Mutating a minibinder against superoxide dismutase

Target, superoxide dismutase: MPFELPPLPYPMDALEPYISKETLEYHYGKHHAAYVNNLNKLVEGKPEASKSLEEIIKTSSGSVLNNAGQAWNHTFYWKSMRPASAGGPPGAPGGGPPGAPGAPLREELESAFGGVEKFREAFAAAAAAHFGSGWAWLCFCKKSRSLFLLQTHDGATPFRDNPNCAPLLTCDLWEHAYYIDRRNDRKSYLDAWWSVVNWDFANENLKKAMQGSD

Starting binder: GYWFTAEAQAPNELSDEYQLEFSVINKDHDNLGDDHPITKKFKELQKEYGLDWELKDNLGFELVYGLIAKDEEEFNKGIEFLEKLEKFVESQ

Folding the sequences together gives this model.
Amino acid sequence: MPFELPPLPYPMDALEPYISKETLEYHYGKHHAAYVNNLNKLVEGKPEASKSLEEIIKTSSGSVLNNAGQAWNHTFYWKSMRPASAGGPPGAPGGGPPGAPGAPLREELESAFGGVEKFREAFAAAAAAHFGSGWAWLCFCKKSRSLFLLQTHDGATPFRDNPNCAPLLTCDLWEHAYYIDRRNDRKSYLDAWWSVVNWDFANENLKKAMQGSD
Amino acid sequence: GYWFTAEAQAPNELSDEYQLEFSVINKDHDNLGDDHPITKKFKELQKEYGLDWELKDNLGFELVYGLIAKDEEEFNKGIEFLEKLEKFVESQ
Repeated sequence: MPFELPPLPYPMDALEPYISKETLEYHYGKHHAAYVNNLNKLVEGKPEASKSLEEIIKTSSGSVLNNAGQAWNHTFYWKSMRPASAGGPPGAPGGGPPGAPGAPLREELESAFGGVEKFREAFAAAAAAHFGSGWAWLCFCKKSRSLFLLQTHDGATPFRDNPNCAPLLTCDLWEHAYYIDRRNDRKSYLDAWWSVVNWDFANENLKKAMQGSD
Repeated sequence: GYWFTAEAQAPNELSDEYQLEFSVINKDHDNLGDDHPITKKFKELQKEYGLDWELKDNLGFELVYGLIAKDEEEFNKGIEFLEKLEKFVESQ
């Protein structure tokens, strides 16, 4: 099997109470696993079996592309979150990330959106307005050297058609991400998701993107 | 049991397309294969309405379909399609 389901970065109950253990058992254990399994079946005995996910996403089409994109996106999604209690004192309300986003992400969010709170509002509004299944992204454009918001449809990734786009953070808008906990209420899912956002992951992605584009 | 979800959006400020999407998820994680009653019902409705739903995702236990309707008439047929499919899924 050329592709493996990566381990979750945390236990399946680590995002409680914002995203339930039951949701992770289903979303990671069934949905993410199925995309990886489908990709392995589709590429068995073919040149794609020796390519990275990113290479497959950039060069393939059809079912191969869809399953590769979904596998990549879900891995990025789990990394875009962190345990509700990480970095915070035990029992703190919200159990949010260790502080606010650090430099340089904080300054870039100020420049592009007017600050972290305005960024959150813009991101949530765009994600809530996105029709159907897809992904909401915070991205950095390596050419203009600025942050921007993007929504992709289905299993599409930000970088397939734009080599200057560096994804920093993503939120899954597929209903299987939130239907167990919140039914069709995407807005309440988005509100809860902020409590588990991994600002450090986004900031590290930004640092790498700033260096790579010089 | 099953989860059934559907969305429909007529043209607005963000898009000039008539868009529909639905998903069916088997809570037991068993496949919705070609012989499954829900899959058969979907195919029956597809023939009845003449709609070209695009398969967006097939995980076996989850099927997701989308439709970009060509006009309001087709959009309304899509809504009726979804209402009938939802009632059938709920009966399973």

Every structure and binding outcome here comes from a computed prediction, with nothing measured.

Q: Round 1 makes Q19R/E21R/K56E/D57S in the binder's strands. Q19 rests on target F131, E21 hydrogen-bonds to target S133, K56 forms a salt bridge with target D154, and D57 hydrogen-bonds to target Y35 and N66. Is predicted affinity enhanced over the starting design?

A: No, it is greatly diminished, and no reliable complex emerges. Reversing the charge at 56 probably sets it against target D154, though any of the four mutations could contribute.

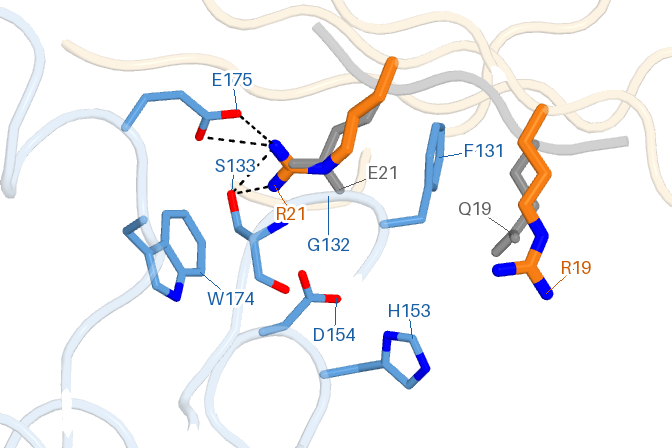
E21R and Q19R near target F131, S133 and D154, with old side chains gray, new ones orange and target residues blue. Dashes in these pictures mark polar contacts in a single prediction; the text counts only contacts that most of the models share.

Q: Round 2 tries Q19I/D57G/L59Y. Besides the target contacts of Q19 and D57, this alters loop residue L59, which lies against target H31, A34 and Y35. Is binding expected to strengthen?

A: No, it is expected to weaken sharply, and the binder's placement is uncertain. Glycine cannot make the aspartate's side-chain hydrogen bonds, and tyrosine may fit poorly in leucine's place.

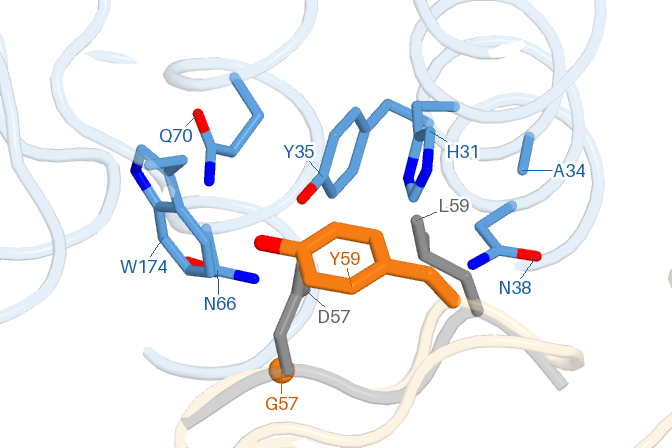
L59Y and D57G, overlaid on the earlier pose, near target H31, Y35 and N66.

Q: For round 3, assume E7D/Q9Y/Q19F/E21S. All four original residues touch target F131, while E7 also hydrogen-bonds to the target's G132 backbone and E21 to its S133. Is binding predicted to drop?

A: Yes, it is. Both new rings lie on target F131, as does binder S15, but the shorter D7 and S21 lose those hydrogen bonds, and binder T5 loses one to target E175. Aromatic packing apparently does not make up for the polar contacts.

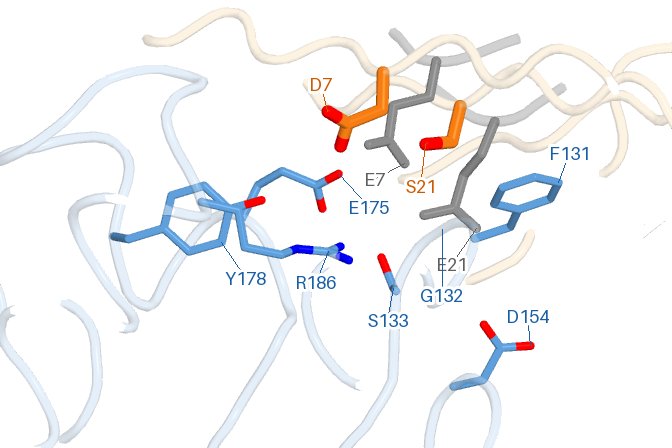
E7D and E21S beside target F131, G132, S133 and E175.

Q: Round 4 makes H29W/K56R/L59F. Loop residue H29 touches target Y26 and K30, K56 pairs with target D154, and L59 meets the target helix around A34. Does predicted affinity improve?

A: No, it falls steeply, with no trustworthy pose. The charge at 56 is preserved, but all three side chains grow, so crowding is a possible cause.

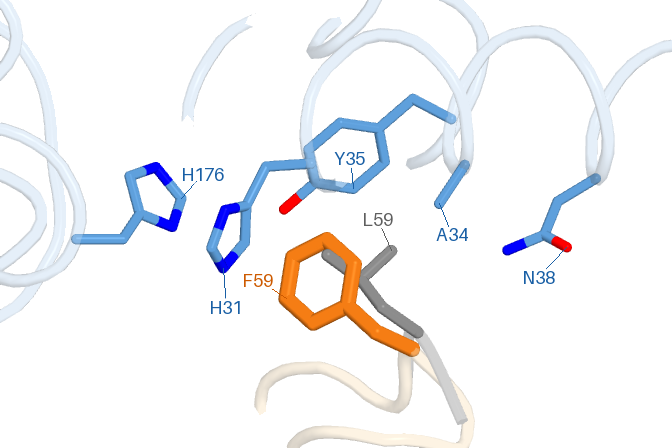
L59F beside target H31, A34 and Y35.

Q: Round 5 tries E7R/E21T/L59R/F61Y. E7 and E21 hold the target's F131–S133 loop, while L59 and its loop neighbor F61 share target H31 and A34. Is binding expected to tighten?

A: No, much weaker binding is predicted, without a dependable pose. Threonine may be too short to replace E21, and arginine at 59 puts a charge where a nonpolar side chain had packed.

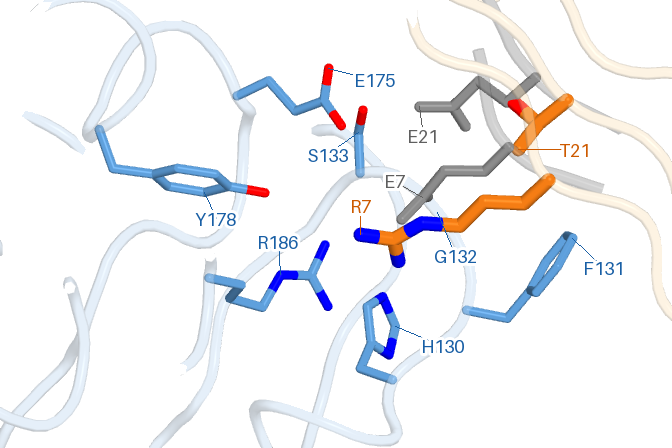
E7R and E21T near target F131, S133 and E175.

Q: For round 6, assume W3Y/E7K/S23A. In the first strand, W3 lies on target Y26, Y179 and I180, and E7 sits near the like-charged target E175, which S23 in the second strand grazes. Is binding predicted to drop?

A: No, it is predicted to rise, and this variant becomes the current lead. K7 forms a salt bridge with target E175, although the positive target R186 is nearby. Y3 hydrogen-bonds to target E175 and the backbone of R183 and N184. A23 makes no lasting contact, while binder I25 settles onto target H176 and Y179. Giving E175 partners in place of a repelling neighbor plausibly helps, but no mutation is tested alone.

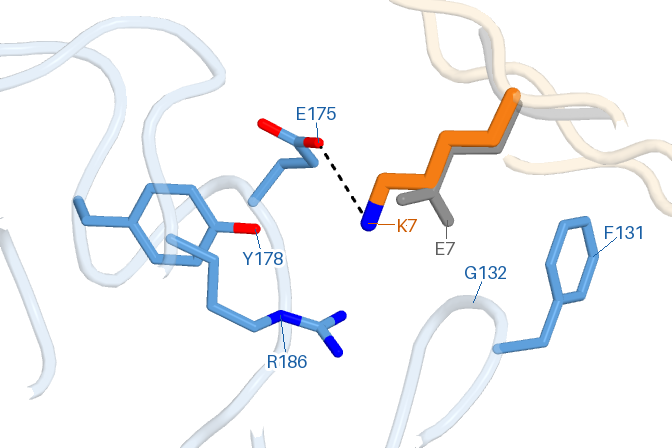
E7K among target F131, E175 and R186.

Q: Round 7 makes Y3W/K7R/K56V. Y3 and K7 both engage target E175, and K56 pairs with target D154. Is predicted affinity enhanced over the current lead?

A: No, it is greatly diminished. R7 keeps the salt bridge, but W3 lacks the tyrosine's hydrogen bonds and V56 touches target D154 without a charge to pair with it. Binder I25 also leaves target H176. The lost polar contacts are the likeliest explanation.

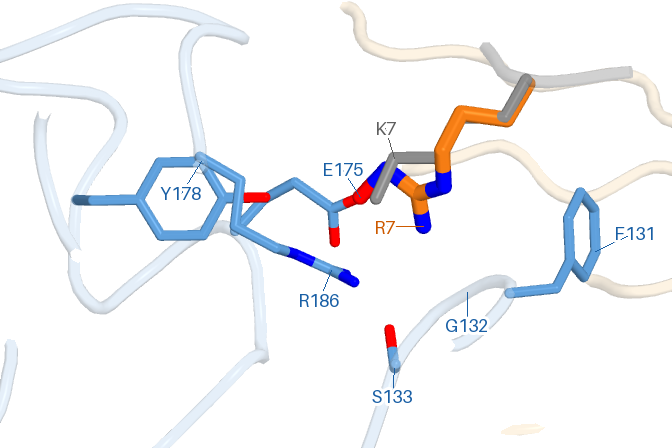
K7R near target F131, G132, E175 and R186.

Q: Round 8 tries Q9M/Q19Y/I25A. Both glutamines rest on target F131, and I25, in the second strand, covers target H176 and Y179. Is binding expected to strengthen?

A: No, it is expected to weaken a great deal. M9 and Y19 still reach target F131, but A25 only brushes target Y26. The binder shifts, and despite some new contacts its Y3 loses hydrogen bonds to target E175 and R183. Isoleucine's bulk may help seat the sheet.

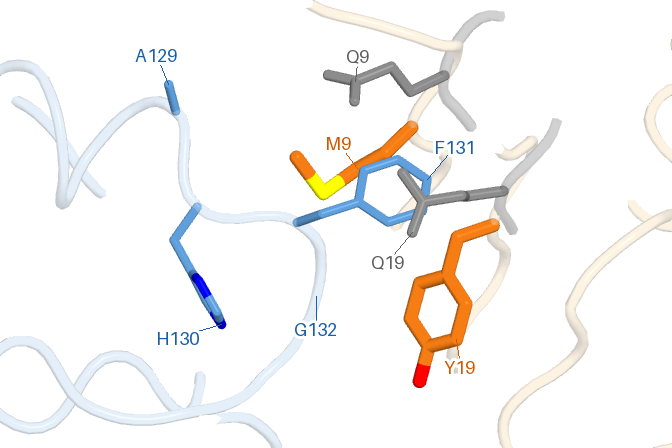
Q9M and Q19Y around target A129, F131 and G132.

Q: For round 9, assume Q9R/V24I/N31D. Q9 touches target F131, while binder V24 and N31 have no stable target contact. Is binding predicted to drop?

A: No, it is predicted to rise, and all three mutations enter the current lead. R9 stays on target F131 and adds a hydrogen bond to the target's A129 backbone, a natural job for a long hydrogen-bond donor. That is the visible gain, though I24 and D31, still without contacts, could act through the binder's fold.

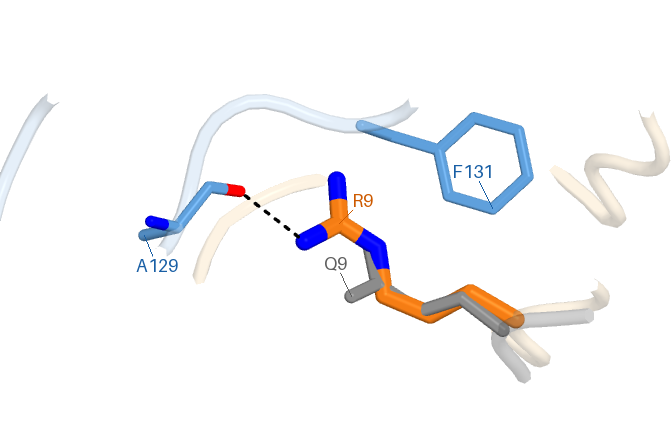
Q9R with target A129 and F131.

Q: Round 10 makes K7R/D57N/L59M. K7 pairs with target E175, D57 hydrogen-bonds to target Y35 and N66, and L59 lies on target H31, A34 and Y35. Does predicted affinity exceed the current lead's?

A: No, it is far lower. N57 keeps the bond to target Y35 but loses N66, M59 retains leucine's partners, and R7 keeps its salt bridge while adding a bond to target Y178. Such modest contact changes do not explain so large a fall.

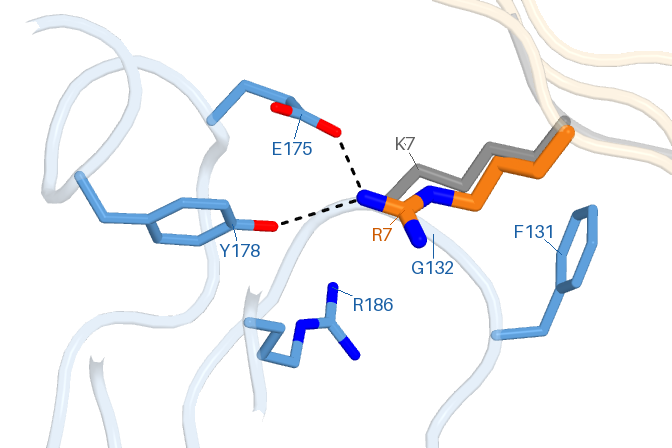
K7R beside target E175, Y178 and R186.

Q: Round 11 tries R9I/D57E/L59M. R9 reaches the target's A129 backbone, and D57 and L59 both touch target Y35. Is binding predicted to strengthen?

A: No, it is predicted to weaken greatly, and no convincing complex forms. Isoleucine cannot supply arginine's hydrogen bond, and glutamate may be too long for position 57 despite having the same charge.

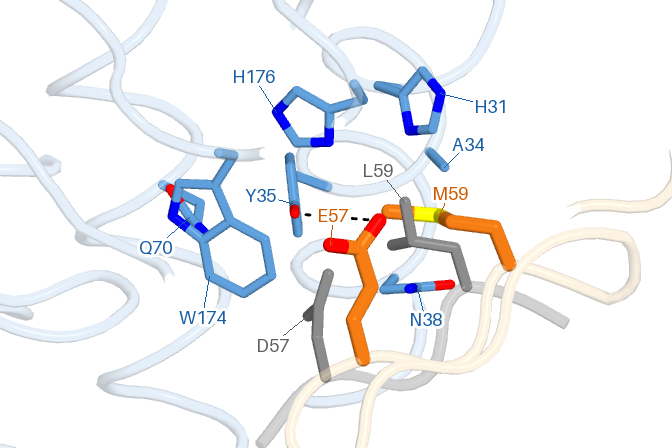
D57E and L59M near target H31, Y35 and W174.

Q: For round 12, assume A8L/Q19F/L59I. A8, in the first strand, grazes target F131, Q19 rests on it, and L59 sits by target A34. Is binding predicted to drop?

A: Yes, steeply, and the pose is unreliable. Isoleucine branches closer to the backbone than leucine and may not suit this loop, but the added bulk at 8 and 19 could equally be responsible.

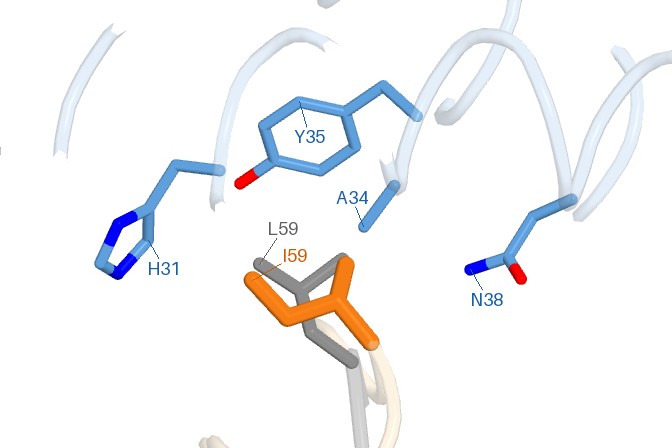
L59I against target H31, A34 and Y35.

Q: Round 13 makes L20E/K56M/F61I. L20, in the second strand, grazes target F131, K56 pairs with target D154, and F61 spans target K30, H31 and A34. Is predicted affinity enhanced over the current lead?

A: No, it is diminished. E20 remains marginal, M56 scarcely reaches target D154, I61 misses target A34, and binder H29 leaves target Y26. Losing the salt bridge and the ring's broad coverage probably both cost something.

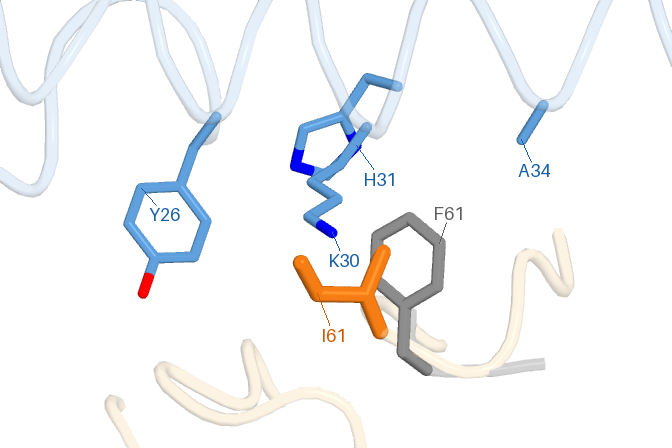
F61I near target Y26, K30, H31 and A34.

Q: Round 14 tries R9W/K56L/D57F. The original residues make polar contacts with the target at A129, D154 and Y35, respectively. Is binding expected to strengthen?

A: No, it is expected to weaken sharply, with no credible placement. Hydrophobic side chains at 56 and 57 would likely leave the target's polar groups without partners.

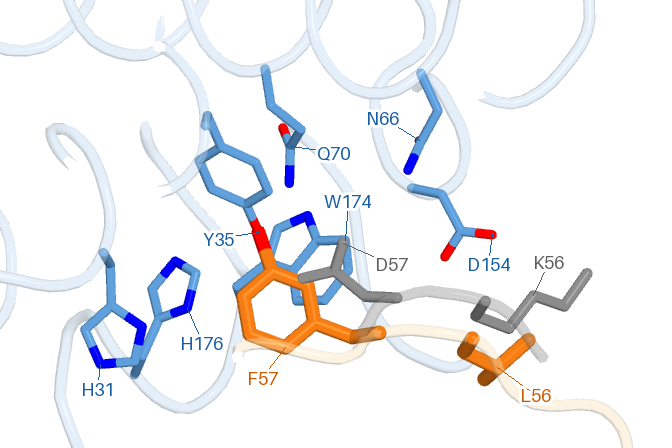
D57F and K56L near target Y35, N66, D154 and W174.

Q: For round 15, assume R9W/L59H/F61S. R9 bonds to target A129, while L59 and F61 cover the target helix from K30 to Y35. Is binding predicted to drop?

A: Yes, by a wide margin. W9 spreads over target A129, H130 and F131 but loses the hydrogen bond. H59 gains one to target H31, while S61 hardly touches the helix. The new contacts seem a poor trade for the lost bond and nonpolar packing.

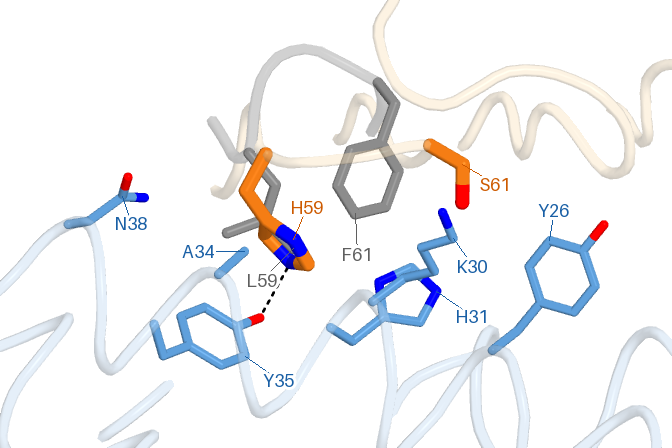
L59H and F61S along target K30, H31, A34 and Y35.

Q: Round 16 makes T5S/A23T/H29F/Q46R. T5, in the first strand, touches target E175, and H29 lies on target Y26 and K30. A23 and helix residue Q46 have no stable target contact. Is predicted affinity enhanced over the current lead?

A: Yes, it is, and all four mutations are kept. S5 hydrogen-bonds to target E175, which binder Y3 now also leans on. F29 keeps histidine's partners, and its less polar ring may better suit the target's tyrosine and lysine stem. T23 and R46 make no lasting contact, and the credit cannot be divided.

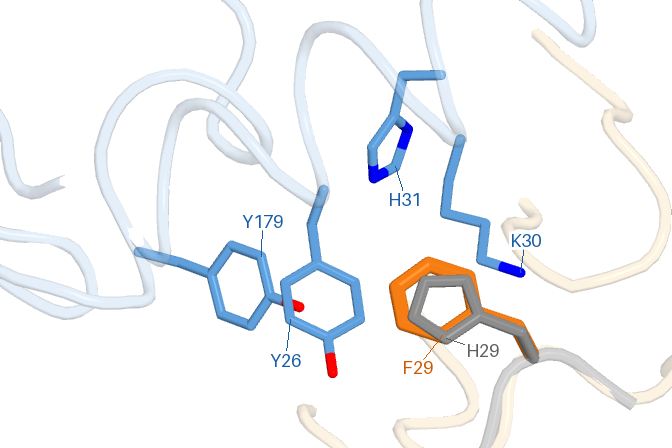
H29F beside target Y26 and K30.

The best design combines rounds 6, 9 and 16, and is predicted to bind far better than the start, with a confidently modelled interface.

Final binder: GYYFSAKARAPNELSDEYQLEFTIINKDFDDLGDDHPITKKFKELRKEYGLDWELKDNLGFELVYGLIAKDEEEFNKGIEFLEKLEKFVESQ

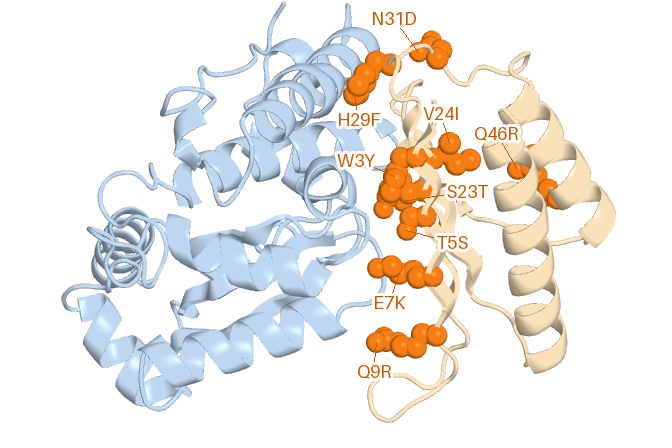
The final complex, with the target pale blue, the binder pale orange and side chains that differ from the start as orange spheres.

The predictions favor hydrogen-bond donors around target E175, supplied by binder Y3 and S5. They favor lysine at 7, resting on target F131, although its salt bridge to E175 is not seen in the final model. Along the target's A129–S133 stretch they favor long polar side chains that both pack and bond, as R9 and E21 do, with Q19 alongside. Binder K56 supplies a positive charge for target D154, and D57 a short acid for target Y35. Nonpolar packing comes from I25 on target H176 and Y179, and from F29, L59 and F61 on the target helix from Y26 to Y35. Binder E62 and V64, never varied, meet target H176 and W174.

The predictions argue against an acid at 7, shrinking 25, or adding hydrophobic bulk around target F131 at the expense of hydrogen bonds. Every variant that alters binder 19, 21, 56, 57, 59 or 61, or puts arginine at 7, has weaker predicted binding, even when the swap is conservative. Since mutations always come in groups, these are warnings about positions and do not establish the cost of any single change.